# Designing a minibinder for a Fictibacillus DUF1722 protein

The target is a DUF1722 domain-containing protein from Fictibacillus.

Target sequence: MKKQAQQLWTIQKYNVMAKGYAHYKEVQGLLREASAEEDFAAVIEKIQYFEQLKYEKKAVINTLEHIWGYFKKQAEVEEKEAFFAALEEYRKNGDDFSSKPPAAPVSALHKLLEKYPSSYLEKSAFLKENLADDKLLCQP

Starting binder sequence: NENEPDRELSGEELEVFLEMFKKTMARIRAAKAAGLPSPRESFRRFLRENGANPALRGLYFRLFRANAQ

Structure prediction before any mutation:
Amino acid sequence: MKKQAQQLWTIQKYNVMAKGYAHYKEVQGLLREASAEEDFAAVIEKIQYFEQLKYEKKAVINTLEHIWGYFKKQAEVEEKEAFFAALEEYRKNGDDFSSKPPAAPVSALHKLLEKYPSSYLEKSAFLKENLADDKLLCQP
Amino acid sequence: NENEPDRELSGEELEVFLEMFKKTMARIRAAKAAGLPSPRESFRRFLRENGANPALRGLYFRLFRANAQ
Repeated sequence: MKKQAQQLWTIQKYNVMAKGYAHYKEVQGLLREASAEEDFAAVIEKIQYFEQLKYEKKAVINTLEHIWGYFKKQAEVEEKEAFFAALEEYRKNGDDFSSKPPAAPVSALHKLLEKYPSSYLEKSAFLKENLADDKLLCQP
Repeated sequence: NENEPDRELSGEELEVFLEMFKKTMARIRAAKAAGLPSPRESFRRFLRENGANPALRGLYFRLFRANAQ
């Protein structure tokens, strides 16, 4: 089950991080030490448990900044300003706990991902779940 | 084959596996909490109910074996 644990982690890593940095560190440590089939089954079970938690505002901000790091060398000044303006609005006005990630800063990351594609980030459920909403808003 | 090495699953295959993983783990935990000798019965029922998905059968065997202790 090593491959399936790794596939699930690639999909869910930023969701888990956005629900608590300590949760992300726990799964990362479990994967580092895992060798037997029961170890990888425990990893999958832990990730599925963390998937059910609410997003925490501090953890979401940290996660958004982590993902921004993929773009910081490529992004134009206007794109940087747009992302950090959306992030600051979320910091001031966002809920401490939520069932959904914040639309505005995630939408800014979608625009960056469209312009600067990343096969790794395209697998992420944290980003992928909001793509359909962006499509509806952008259609003529 | 229960000894077959892991392979990368498609998105659809992975979704099916993860749902069945959740159900299997819930059955194993319930049996352990009830003091039943149930990993074998739960596994037999699971295979019967979910049919022969040959792409995922080896994974289900390994999941059962990993939790039979």

Every structure and outcome here comes from computer prediction, and nothing has been measured in an assay.

## The first helix and the loop before it

Does predicted binding get worse or better when the binder's Leu14 changes to Tyr?

Much worse, so the starting design remains the parent, the best design so far on which each trial builds. Leu14, in the first helix, rests against the target's Gln4. With Tyr the model cannot place the binder reliably, perhaps because the larger ring does not fit.

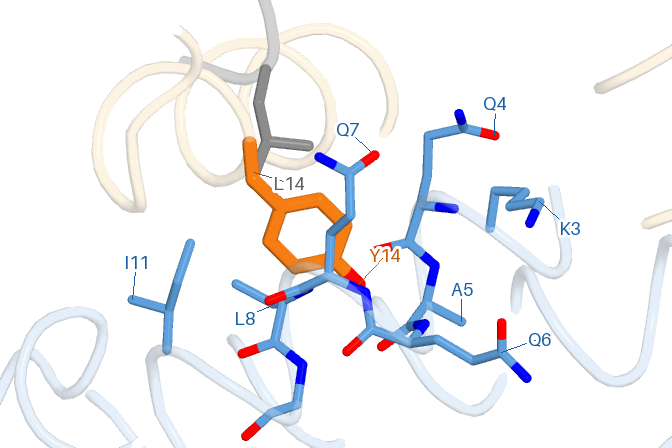
Leu14 to Tyr, overlaid on the parent's pose near target Gln4, Gln7, Leu8 and Ile11, with the old side chain gray, the new one orange and target residues blue. In every panel, a dashed line is a polar contact in that particular model; the text goes by what most predictions agree on, which may be fewer bonds.

Would Leu14 to Ile hurt the binder's grip on the target?

Yes, it is predicted to weaken it greatly. Again no dependable pose emerges to replace the one with Leu against target Gln4. Ile matches Leu in size and greasiness but branches closer to the backbone. Together with the Tyr result, this suggests that the site needs Leu's particular shape.

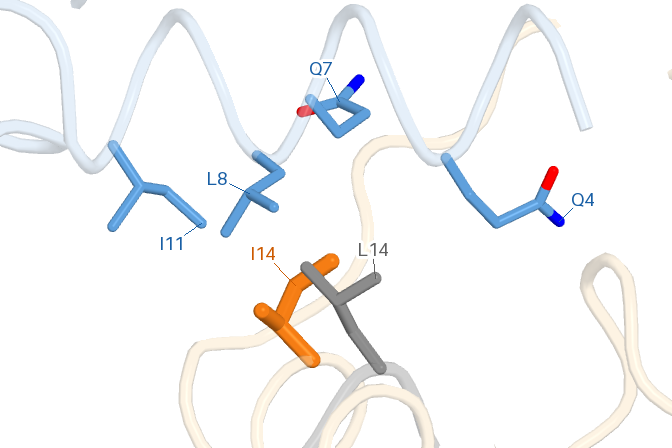
Leu14 to Ile, beside target Gln4, Gln7, Leu8 and Ile11.

True or false: Arg7 to Asn would boost the binder's affinity.

False; predicted affinity falls sharply. Arg7, in the binder's opening loop, hydrogen bonds through its backbone to target Gln4. Asn could in principle do the same, yet the variant has no reliable pose. The side chain may help set the loop's shape.

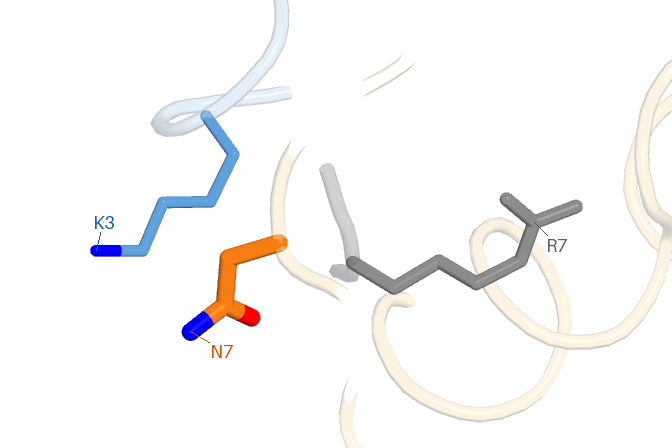
Arg7 to Asn, beside target Lys3.

## The second and third helices

Does the Leu63 to Asn variant outperform the parent?

No, it is predicted to bind far less well. Leu63, in the third helix, lies against target Met1. Asn keeps that contact and adds a hydrogen bond to Met1's backbone, while binder Met25 reaches target Glu45. However, binder Leu59 leaves target Gln4, and binder Arg62 loses its packing and salt bridge with target Glu37. The new bond seems a poor trade for a nonpolar partner that suits methionine.

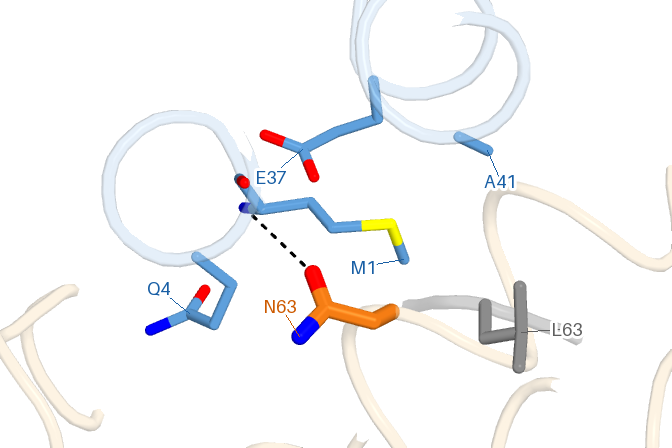
Leu63 to Asn, among target Met1, Gln4, Glu37 and Ala41.

Is there any binding benefit from Arg45 to Glu in the binder?

Yes, a predicted benefit, and this variant becomes the parent. Neither residue at this second-helix position touches the target consistently. Elsewhere, binder Lys22 settles against target Gln48, and binder Asp6 gives up its contacts with target Met1 and moves away from the like-charged Glu37. The charge reversal probably acts indirectly, through the binder's fold or position.

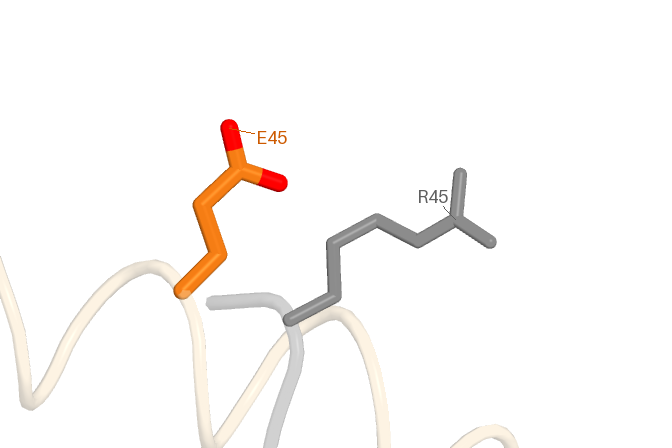
Arg45 to Glu, with the old binder overlaid on the new pose and no target residue close enough to draw.

## Around the target's Lys3, Gln4 and Leu8

Does binding get worse or better with Arg7 to Lys?

Worse, according to the prediction. Lys keeps both the positive charge and the backbone hydrogen bond to target Gln4, so the contacts do not explain the decline. Since Asn also falls short, Arg may offer something beyond charge, such as its longer reach or flat tip.

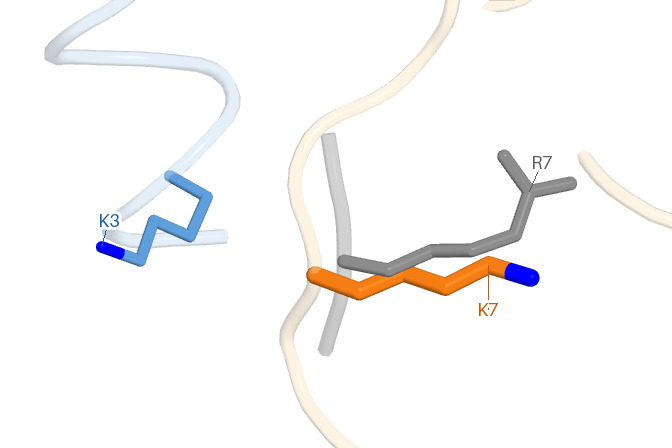
Arg7 to Lys, beside target Lys3.

Would Asp6 to Trp loosen the binder's hold?

Yes, the model expects a much weaker hold. In this parent, the loop residue Asp6 touches target Lys3 and hydrogen bonds to its backbone. Trp keeps the contact but loses the bond. Binder Leu18 and Lys22 also lose their contacts with target Gln48, and binder Arg62 stops packing against target Glu37. A small acid plausibly suits this lysine-rich end of the target better than a bulky ring.

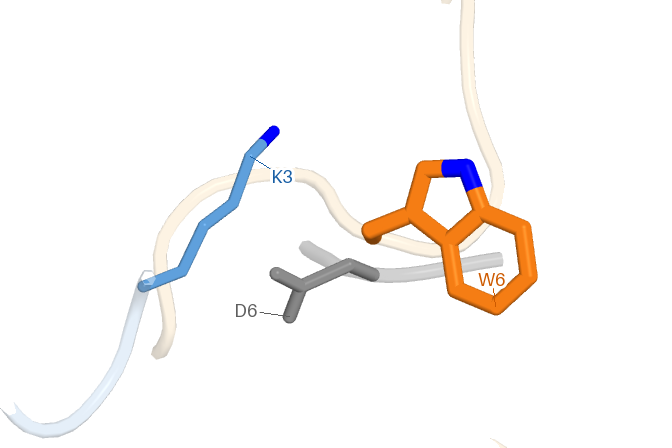
Asp6 to Trp, beside target Lys3, with the old binder overlaid on the new pose.

True or false: Leu18 to Arg would raise affinity.

False; computed affinity drops steeply. Leu18, in the first helix, meets target Leu8, and its backbone hydrogen bonds to target Gln48. With Arg there is no trustworthy pose. Pushing a long, charged side chain against a hydrophobic patch is the likely problem.

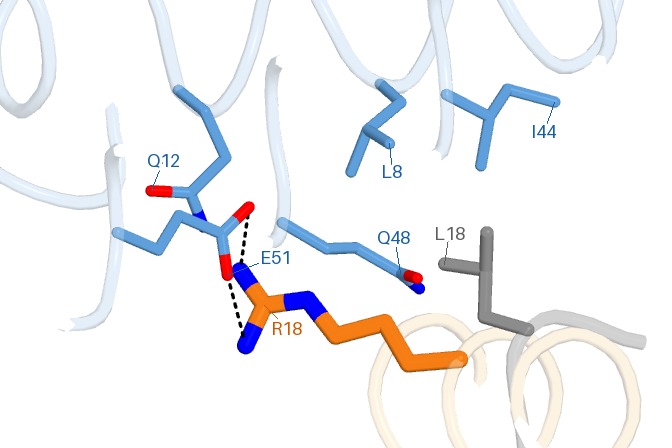
Leu18 to Arg, near target Leu8, Ile44 and Gln48.

## The third helix and the loop leading into it

Does the Asn53 to Asp variant bind better than the parent?

No, they are predicted to perform alike, and the parent stays. Neither side chain at this loop position has a lasting target contact. Binder Phe17 loses touch with target Ile44, binder Leu59 with target Met1, and binder Leu18 drops its backbone bond to target Gln48, all without evident cost.

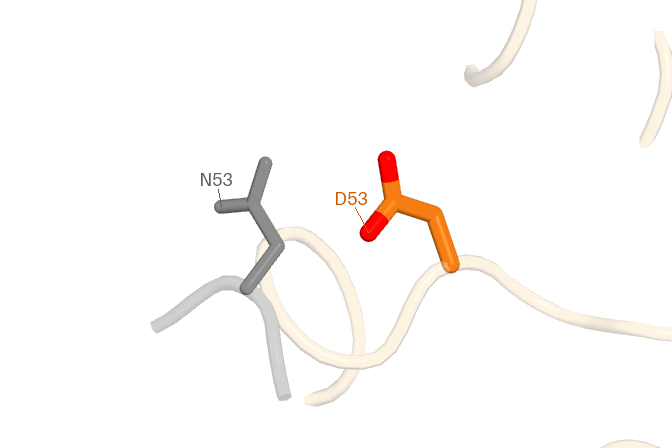
Asn53 to Asp, with the old binder overlaid on the new pose and no target residue within drawing range.

Does Asn67 to Val bring any benefit?

Yes, predicted binding improves, and Val67 joins Glu45 in the new parent. Asn67, at the end of the third helix, has no stable target contact, whereas Val just grazes target Ala41. A small nonpolar group may suit that alanine, though so light a touch may not account for the whole gain.

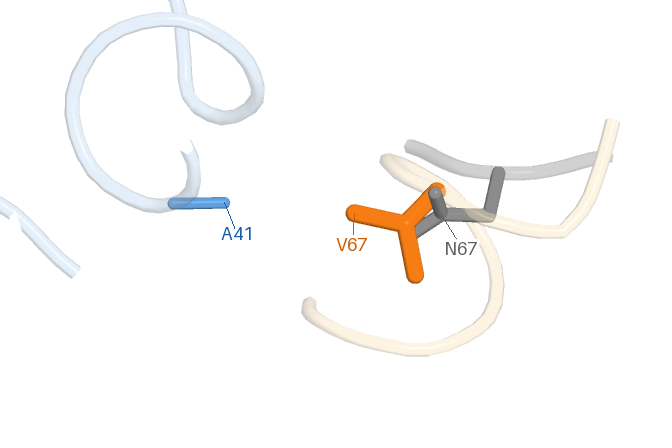
Asn67 to Val, beside target Ala41.

Is binding worse or better after Leu63 to Tyr?

Far worse, by prediction. Tyr still lies against target Met1, and binder Phe21 now reaches Met1 too, so lost contact is not the explanation. Both Asn and Tyr bring a polar group and a different shape to this position, suggesting that it prefers a medium-sized, wholly nonpolar side chain.

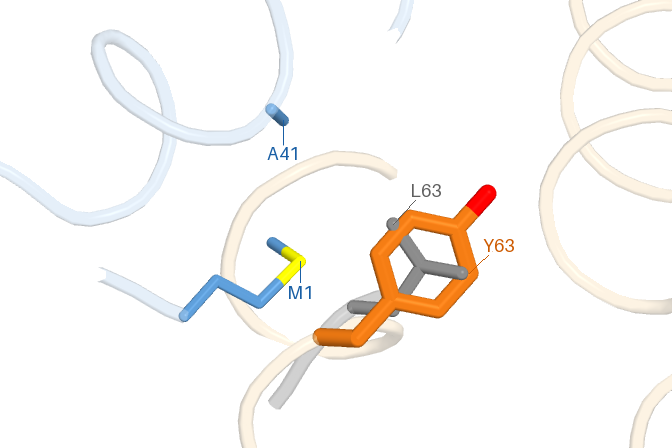
Leu63 to Tyr, beside target Met1 and Ala41.

## The first helix and the binder's loops

Would Lys22 to Arg weaken the binder's grip?

No, predicted binding holds about steady, and the parent keeps Lys. In the first helix, Lys22 leans on target Gln48, while Arg only brushes it. This contact appears forgiving, at least between two long, positive side chains.

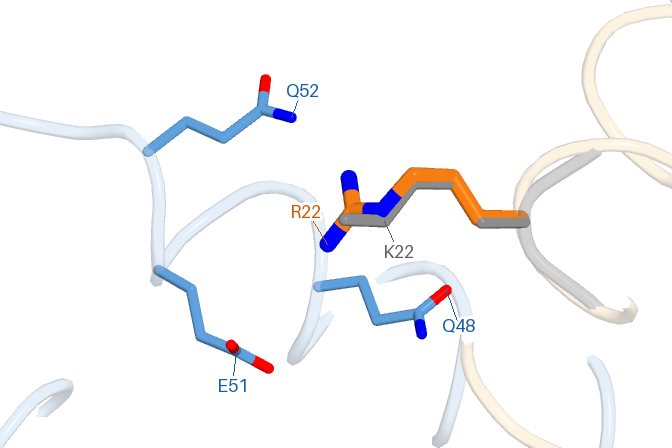
Lys22 to Arg, near target Gln48, Glu51 and Gln52.

True or false: Leu9 to Val would increase affinity.

False; modelled affinity goes down. Leu9, in the opening loop, presses against target Gln4 and makes a backbone hydrogen bond to target Gln7. Val keeps the bond but loses the Gln4 contact, probably because it is shorter. Binder Asp6 also regains its bond to the backbone of target Met1 and again sits near target Glu37.

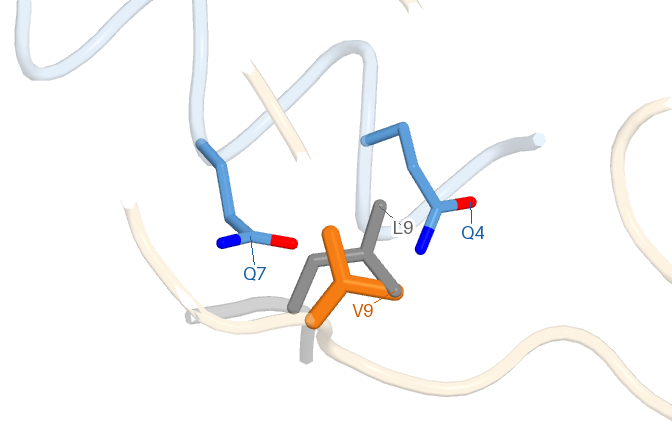
Leu9 to Val, beside target Gln4 and Gln7.

Does Asn53 to Asp outperform the parent now that Val67 is present?

Yes, it is predicted to bind better, and it becomes the parent. Position 53 still has no regular target contact. Binder Asp6 recovers its hydrogen bond to the backbone of target Met1, although it also approaches the like-charged Glu37. These shifts do not clearly explain the gain. The same substitution makes little difference before Val67 is added, so its effect may depend on the surrounding sequence.

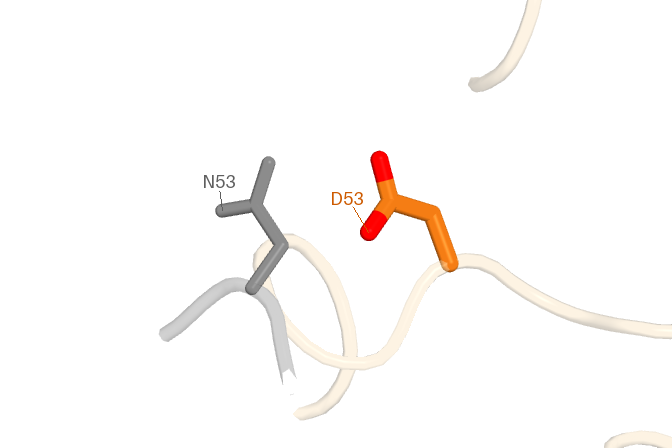
Asn53 to Asp in the Val67 design, with the old binder overlaid on the new pose and no target residue near enough to show.

## Around the target's Met1, Gln4 and Glu37

Is anything gained from Leu59 to Ile?

No, it is a predicted liability. Leu59, in the third helix, sits against target Gln4. Ile touches both Gln4 and Met1, and binder Asp6 moves away from target Glu37. Both changes look helpful, so the contacts leave the result unexplained. Ile's branching near the backbone may suit the helix less well.

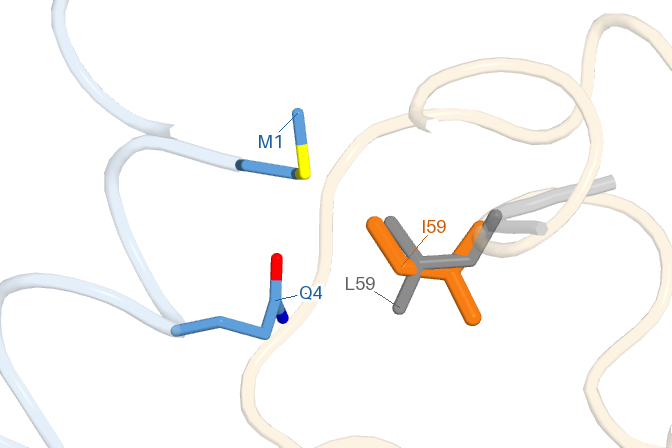
Leu59 to Ile, beside target Met1 and Gln4.

Does Ala66 to His make binding worse or better?

Much worse, the model predicts. Ala66, in the third helix, nestles against target Glu37 and Glu38. His keeps only Glu37, while binder Phe21 gains contact with target Met1. The ring is probably too large for a spot where the two helices approach closely.

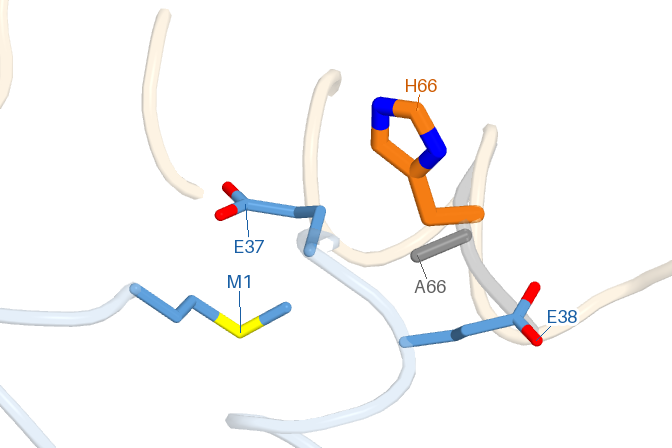
Ala66 to His, near target Met1, Glu37 and Glu38.

Would Leu9 to Tyr hurt the binder's grip?

Yes, a large loss is predicted. Tyr preserves both the packing against target Gln4 and the backbone bond to target Gln7. Binder Asp6, however, loses its bond to the backbone of target Met1 and moves away from target Glu37. The ring may displace the loop. With the smaller Val also doing worse, Leu appears to be the best fit of the three.

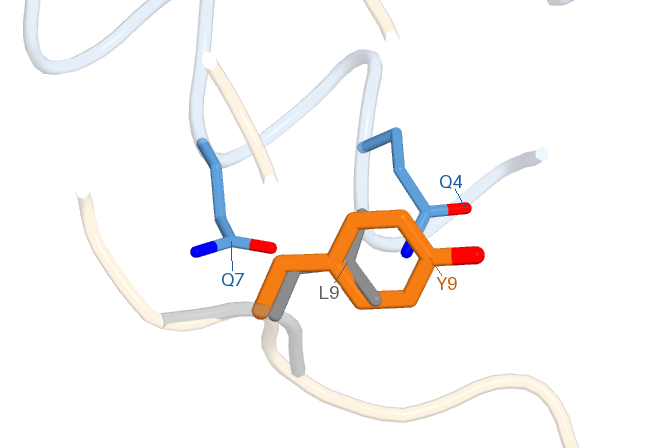
Leu9 to Tyr, beside target Gln4 and Gln7.

## What the target wants from a binder

The best design carries Arg45 to Glu, Asn53 to Asp and Asn67 to Val. It is predicted to bind far better than the starting design, with a confidently modelled interface.

Its sequence is: NENEPDRELSGEELEVFLEMFKKTMARIRAAKAAGLPSPRESFREFLRENGADPALRGLYFRLFRAVAQ

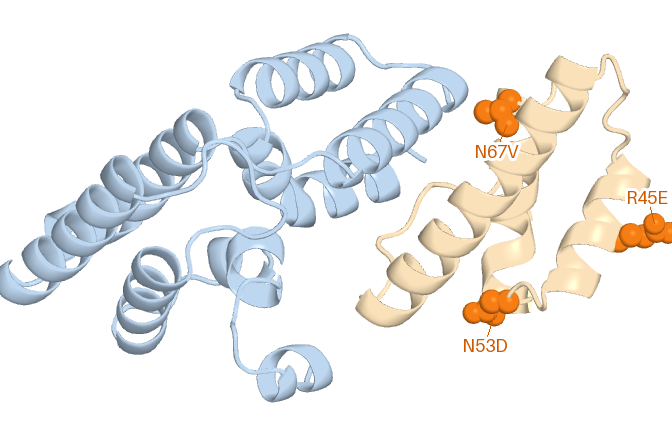
The whole final complex, with the target pale blue, the binder pale orange and the side chains that differ from the start as orange spheres.

The predictions favor leucines around the start of the target's first helix: binder Leu9, Leu14 and Leu59 against Gln4, Leu63 against Met1, and Leu18 against Leu8. Every replacement tried at these positions lowers predicted binding, even Ile or Val. Binder Phe17 covers target Met1 and Gln4, and Phe21 covers target Ala41, Ile44 and Glu45, though neither is varied here.

Among polar residues, the predictions favor keeping binder Asp6 and Arg7, which hydrogen bond to the target's first few residues. Binder Arg29 and Arg62, also untested, form salt bridges with target Glu45 and Glu37. Either Lys or Arg serves at binder position 22, near target Gln48.

The modelled gains come from positions with little or no target contact: acids at binder positions 45 and 53, and Val at 67. The predictions argue against bulky rings at binder positions 6, 9, 14, 63 and 66, a positive charge at 18, and giving up the nonpolar side chain at 63 for a hydrogen bond.